The surface covered by the binder ran from a loop near the target's N-terminus, across exposed backbone and a leucine-proline segment, to a helix bearing small nonpolar side chains. The target was cobalt-precorrin 5A hydrolase / precorrin-3B C17-methyltransferase from an unclassified Streptomyces, and the binder was a 90-residue miniprotein. Every structure and binding effect described here was predicted by computation, not measured.

Target sequence: MLADAPRSAHLGTLVVGVGASRGVCADEVAGLVLEVLREAGLPVGAVAELVTVAPKVREPGIVGAAARLGLPLRAHPAEVLARVAVPHPSGAALAALGTPSVAEAAALVGGGQLLVPKRKSRPRDGHPSMATCALVRRPVGTVA

Starting binder: MINPEQLEDFSNEDFEEMTKIFKRKLKKYKKQGDEEGYRELYIKLRRFVAGFQFYKLMSKEKKKDGTLGGFTLEEFKKMLKEAVKELNSQ

The two are predicted to dock like this:
Amino acid sequence: MLADAPRSAHLGTLVVGVGASRGVCADEVAGLVLEVLREAGLPVGAVAELVTVAPKVREPGIVGAAARLGLPLRAHPAEVLARVAVPHPSGAALAALGTPSVAEAAALVGGGQLLVPKRKSRPRDGHPSMATCALVRRPVGTVA
Amino acid sequence: MINPEQLEDFSNEDFEEMTKIFKRKLKKYKKQGDEEGYRELYIKLRRFVAGFQFYKLMSKEKKKDGTLGGFTLEEFKKMLKEAVKELNSQ
Repeated sequence: MLADAPRSAHLGTLVVGVGASRGVCADEVAGLVLEVLREAGLPVGAVAELVTVAPKVREPGIVGAAARLGLPLRAHPAEVLARVAVPHPSGAALAALGTPSVAEAAALVGGGQLLVPKRKSRPRDGHPSMATCALVRRPVGTVA
Repeated sequence: MINPEQLEDFSNEDFEEMTKIFKRKLKKYKKQGDEEGYRELYIKLRRFVAGFQFYKLMSKEKKKDGTLGGFTLEEFKKMLKEAVKELNSQ
């Protein structure tokens, strides 16, 4: 039960950046988002939106995760994300999408504090990770 | 405000106008110190924004009889319909 009055001031303060390989399962994406929030000790209710790169805005696993979590999904062109400085760039993302890291760049594009850097999912069936996620707290004074 | 039974007529302009109205109401709750009112409206508005995005995304695709992310077009429509009903009760 969300009964903490100071926690209402935290609504919409978080942004989660998401990257994913084609065909990722929605459970893998949603699970990773929840894992990152748990690592930070923060509730999903504080998240304003999931953010990704424009080519991934219709990726079924990402849309399905956003829909299951009840969160809006925002996307930015790859060239916009390419301008974002990130602490953990990805050669694979740079080669494939022209961005240094979809998860970190998408989370940081509006500015703010990186609370959880890029994390890879850990699928239970042992297949290689198909999802990445990063968590940012928005700059003070932004409206959700 | 919006008739949940006529969502097919809901334009992007209607969406923007509705979100502007409720964002203004959120600011009013915040100035009044009405924490519960703010929390309730914020959650409902976020659900509405998400529901509108997914319904419009799915409704614009040619393969309407399939799914996106495990949801059918009718399921997204139902989600948006419920979100609109919740906002209208505010």

The binder's second helix supplied most of the starting interface. Its Y38, R39 and Y42 gathered around target L11, its R46 and Q53 hydrogen-bonded to target backbone, and its A50 lay against target L71 and P72. Farther along, binder F54 rested on the target helix, as did L68 and F71 from the following loop, while binder E61 paired with target R58.

The first mutant, L57V, was expected to be a weaker binder than the starting design. The shorter side chain on the second helix kept leucine's contact with target R58 and added target V63. However, binder E61 lost its salt bridge to R58, and binder A50 and F54 let go of target P72 and A66, respectively. These losses may have outweighed the gains.

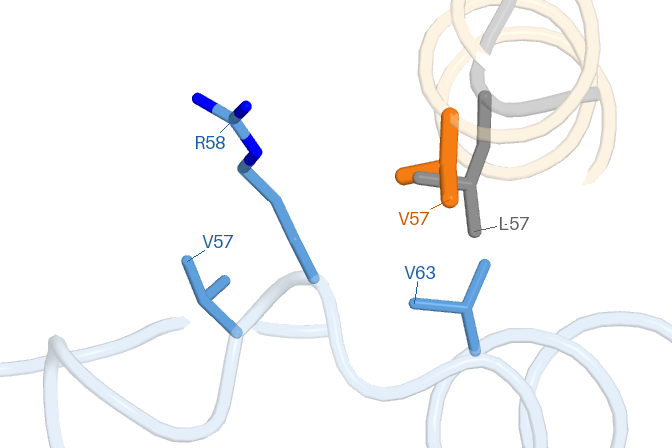
L57V near target V57, R58 and V63, with the old binder laid onto the new pose, the old side chain gray, the new one orange and target residues blue. The close-ups each come from a single predicted structure, whose polar contacts are dashed; some don't hold up in repeat predictions, and the text doesn't count them.

Combining K23H, Y42K, A50L and Q53D gave what was expected to be a much weaker binder. No reliable bound arrangement emerged. The replacements removed a ring from target L11, enlarged the alanine facing target L71, and put a charge where glutamine had bonded to the backbone of target L73. Any of these could have contributed.

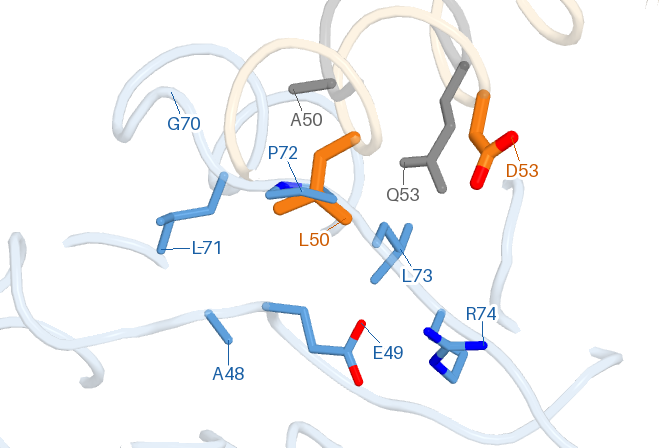
A50L and Q53D laid onto the earlier design's pose, near target L71, P72 and L73.

With K23W, K27L, F54D and F71S, the design was expected to be a far weaker binder, and it could not be placed with confidence. The two first-helix lysines had made little or no contact, whereas the phenylalanines had covered target V63, A66, A67 and R68. Exchanging those rings for small polar groups was a plausible cause, although none of the replacements was isolated.

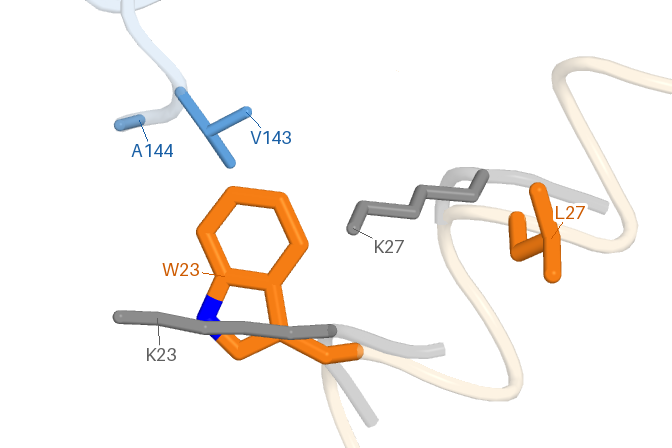
K23W and K27L laid onto the earlier design's pose, near target V143 and A144.

The mutant carrying R39K, R46K, A50Y and L57V was also expected to be a much weaker binder. All four replacements lay on the second helix, and the bound position was left uncertain. Three were conservative, so suspicion fell on the bulky tyrosine, where only a methyl group had faced target L71 and P72. The starting design remained the best design so far.

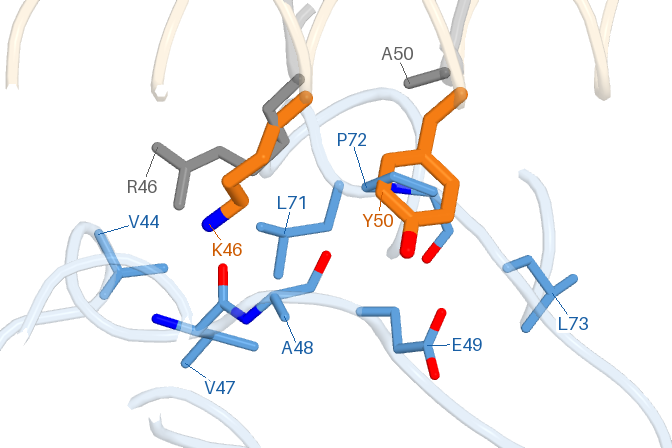
R46K and A50Y laid onto the earlier design's pose, near target V47, A48, L71 and P72.

K23E, R46K, K60E and M79I together were expected to make a stronger binder. Binder K46 kept arginine's hydrogen bonds to the backbone of target G45 and V47, and lay against target A48 and P72. The other three new residues made no lasting contact. The binder shifted, withdrawing Y38, R39 and Y42 from target L11 while bringing its I43 to target G45, its F76 to target A67, and its R47 into a backbone hydrogen bond with target G70. The gain could not be assigned to one replacement, and all four were carried forward.

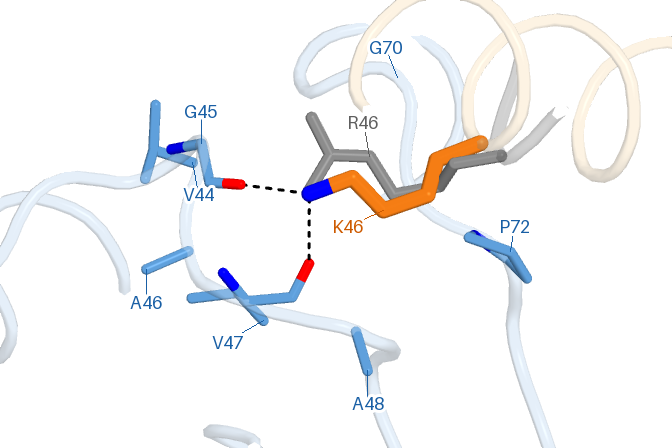
R46K among target G45, V47, A48 and P72.

Made on this new background, F71V was expected to yield a weaker binder. The phenylalanine in the binder's loop had leaned on target A67 and R68, but valine held no consistent contact, and the binder moved. The smaller side chain was probably too short to reach the target helix.

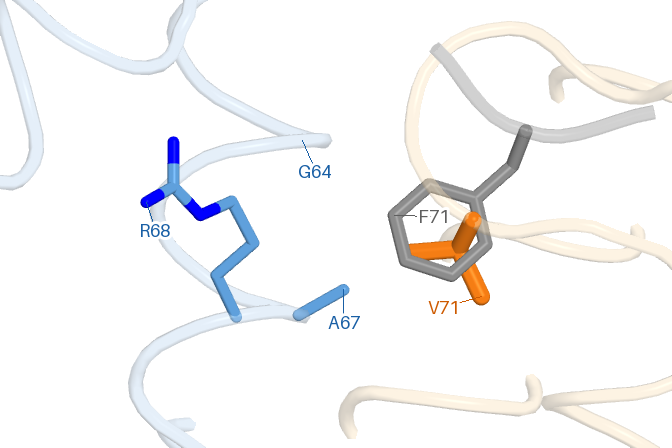
F71V beside target G64, A67 and R68.

A far weaker binder was expected from I2L, I21E, Q32K and F54Y. Of these positions, only 54 engaged the target. Tyrosine kept target V63 and A67 and gained G64, but lost A66 and L73, while binder F71 parted from target R68. A hydroxyl may have suited this nonpolar patch poorly, though the other replacements could have disturbed the binder's own fold.

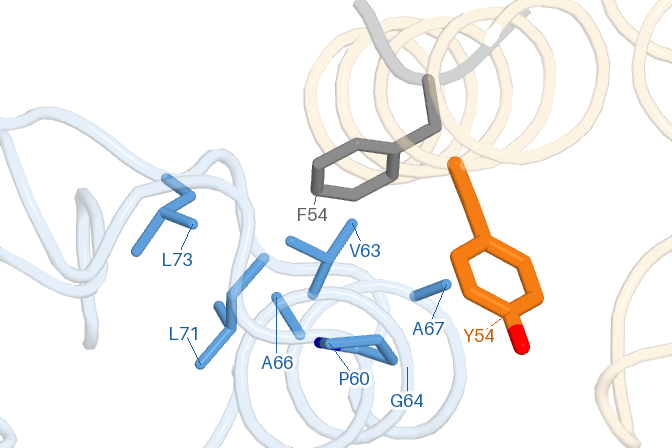
F54Y with target V63, G64, A66, A67 and L73.

A50E alone was expected to produce a much weaker binder. Alanine had sat against target L71, and with glutamate no dependable complex was found. A longer, charged side chain probably had neither room nor a compensating partner where the second helix came so close to the target.

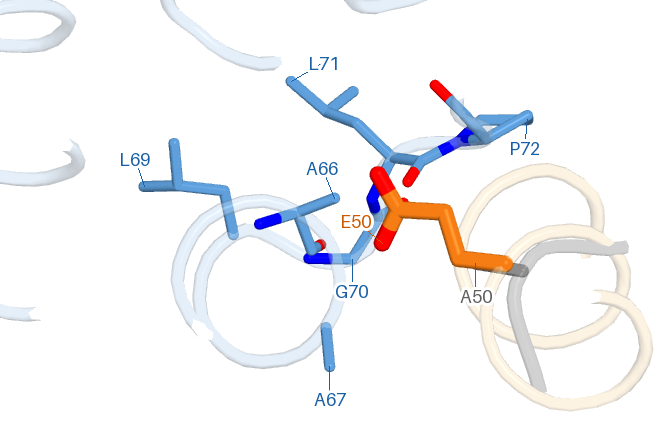
A50E laid onto the earlier design's pose, near target G70, L71 and P72.

L57V, now made on the best design so far, was expected to give a stronger binder. Valine exchanged leucine's contact with target R58 for target V63, and as the binder shifted, its E60 settled against R58 and formed a salt bridge. The replacement was kept. In the starting design, the same change had brought binder K60 close to that arginine, like charge against like, which may explain the opposite outcomes.

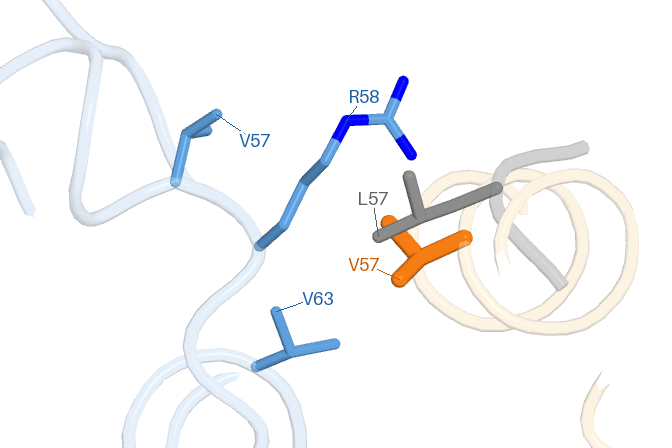
L57V beside target V57, R58 and V63.

The F71L mutant was expected to be a far weaker binder. Leucine only grazed target A67 and R68, where the ring had rested, and nearby binder L68 lost target V63. Binder F54 gained some contact with the same helix, apparently too little to compensate. Hydrophobic character alone seemed insufficient at position 71.

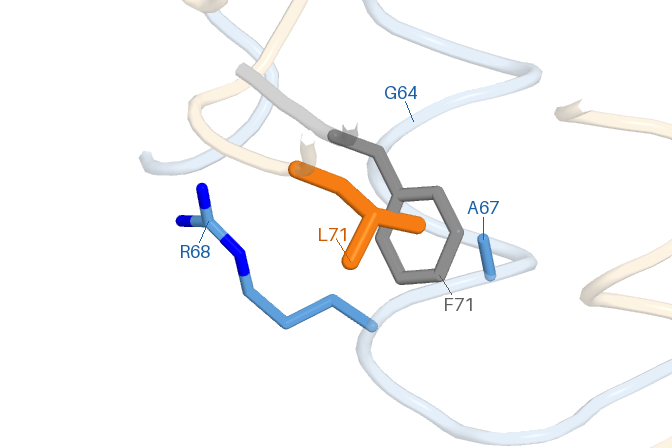
F71L near target G64, A67 and R68.

With A50I, a much weaker binder was expected. Alanine had fitted against target G70 and L71, whereas the isoleucine mutant had no trustworthy placement. Because isoleucine is uncharged, this result suggested that bulk alone was enough to disrupt the fit.

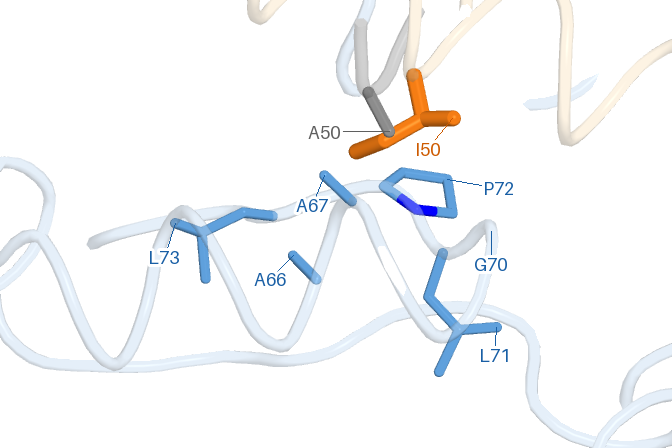
A50I among target A66, A67, G70, L71 and P72.

The Y42Q mutant was expected to be a stronger binder. By this stage the second-helix tyrosine merely brushed target A48. Glutamine hydrogen-bonded to the backbone of target H10 and lay against target L11. Binder L45 and K46 also met L11, the lysine bonding to its backbone. The slimmer, flexible amide probably let this target loop settle against the helix, and the mutant became the best design so far.

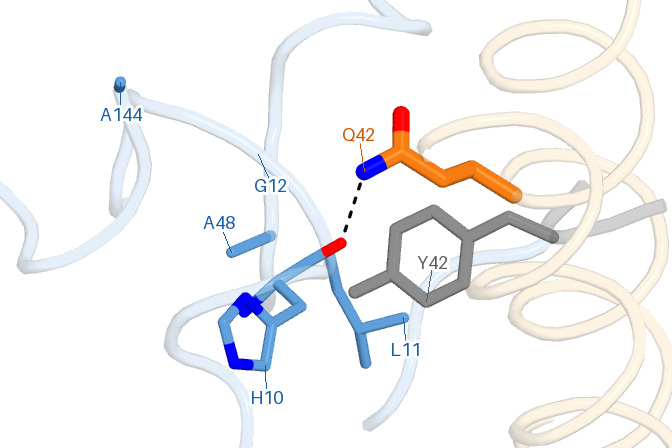
Y42Q with target H10, L11, G12 and A48.

E23R, F52H, E60W and L68F in combination were expected to make a far weaker binder. Histidine lost the contact of binder F52 with target A3, and tryptophan touched target R58 but could not replace glutamate's salt bridge. Contacts at binder positions 23 and 68 were unchanged. Binder V49 also left target A5, and binder Q53 lost its hydrogen bond to the backbone of A3. A looser hold on the target's N-terminus and the missing charge pair may both have mattered.

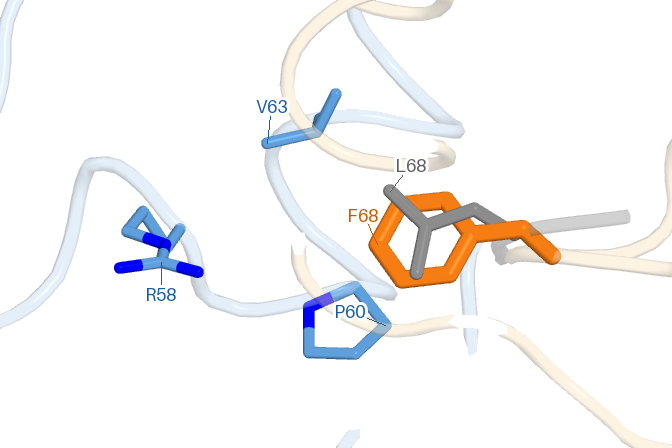
L68F near target R58, P60 and V63.

When F71L was repeated in the design containing Q42, it was again expected to give a much weaker binder. Leucine reached target R68 but no longer covered target A67, and binder L68 once more lost target V63. The recurrence suggested that the ring also helped position the rest of the binder's loop.

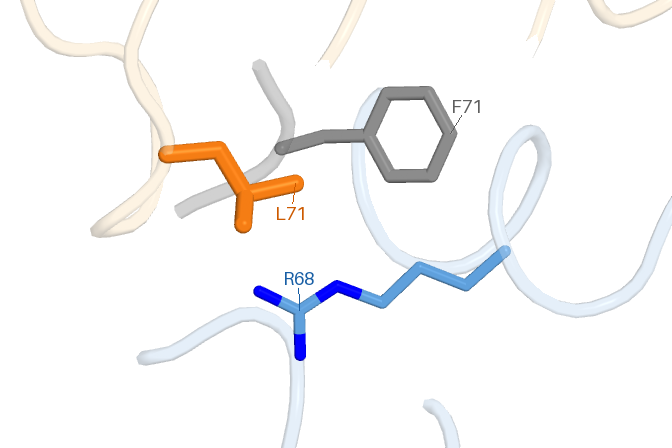
F71L beside target R68, with the old binder laid onto the new pose.

K46R, which restored the starting residue, was expected to yield a far weaker binder. Arginine kept the hydrogen bonds to target G45 and V47 but lost both the bond and the packing with target L11. Binder Q42, I43 and L45 also lost contacts with target H10, G45 and L11, respectively. This mutant isolated a preference for lysine in this background, perhaps because the broad guanidinium group left less room for the target loop.

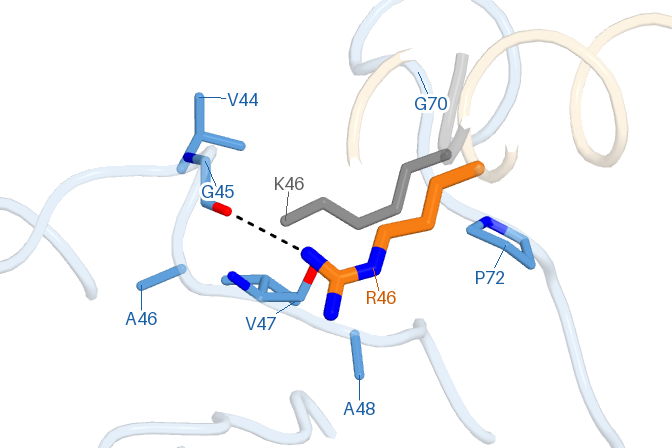
K46R among target G45, V47, A48 and P72.

A much weaker binder was expected from A50D. In place of alanine's close fit on target G70 and L71, no credible bound structure appeared. Although shorter than glutamate, aspartate presumably still brought too much bulk, along with a charge that would be costly to bury.

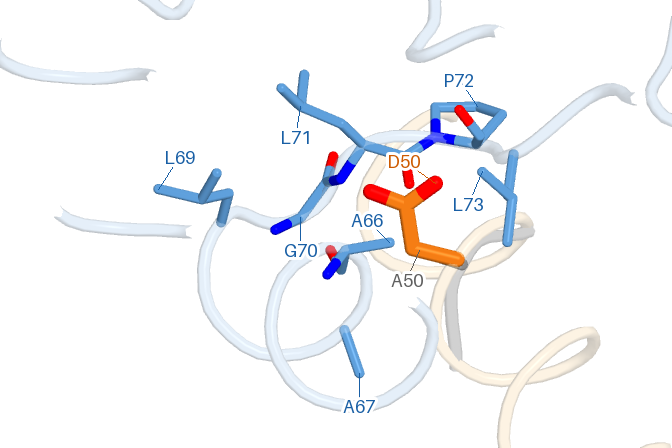
A50D laid onto the earlier design's pose, near target G70, L71 and P72.

The best design overall was the Y42Q mutant, which also carried K23E, R46K, L57V, K60E and M79I. It was expected to be a far stronger binder than the starting design, and its interface was modelled with confidence.

Final binder: MINPEQLEDFSNEDFEEMTKIFERKLKKYKKQGDEEGYRELQIKLKRFVAGFQFYKVMSEEKKKDGTLGGFTLEEFKKILKEAVKELNSQ

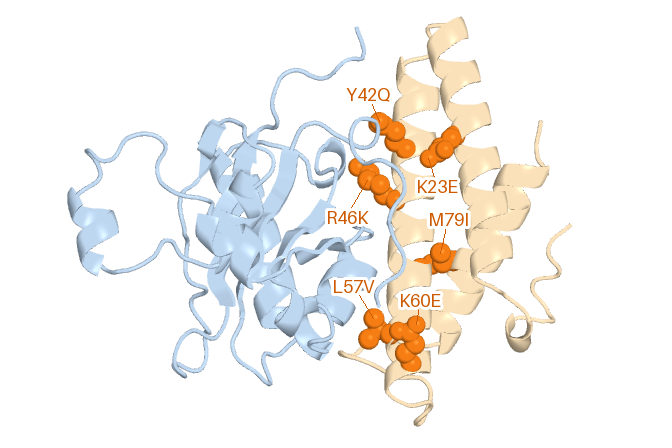
The whole final complex, with the target pale blue, the binder pale orange and side chains that differ from the start as orange spheres.

On this target, the predictions favored a helix that offered slender polar side chains to exposed backbone: binder Q42 to target H10, binder K46 to target L11, G45 and V47, and binder Q53 to target A3 and L73. Glutamine was preferred to tyrosine at binder position 42 and, with it in place, lysine to arginine at 46. In the middle of this row they favored alanine at 50, against target G70 and L71. Every mutant with a larger residue there, charged or not, was expected to be a far weaker binder.

Over the target helix, the predictions favored nonpolar cover from binder F54, V57, L68 and F71. Smaller aliphatic replacements for F71 were consistently disfavored, while the case for keeping F54, and F52 against target A3, rested only on combined mutants. Binder E60 and E61 complemented target R58, and valine at binder position 57 helped only in a background that included E60. The changes to avoid were thus added bulk at binder position 50, loss of the ring at 71, arginine at 46 alongside Q42 and, more tentatively, positive charge facing target R58.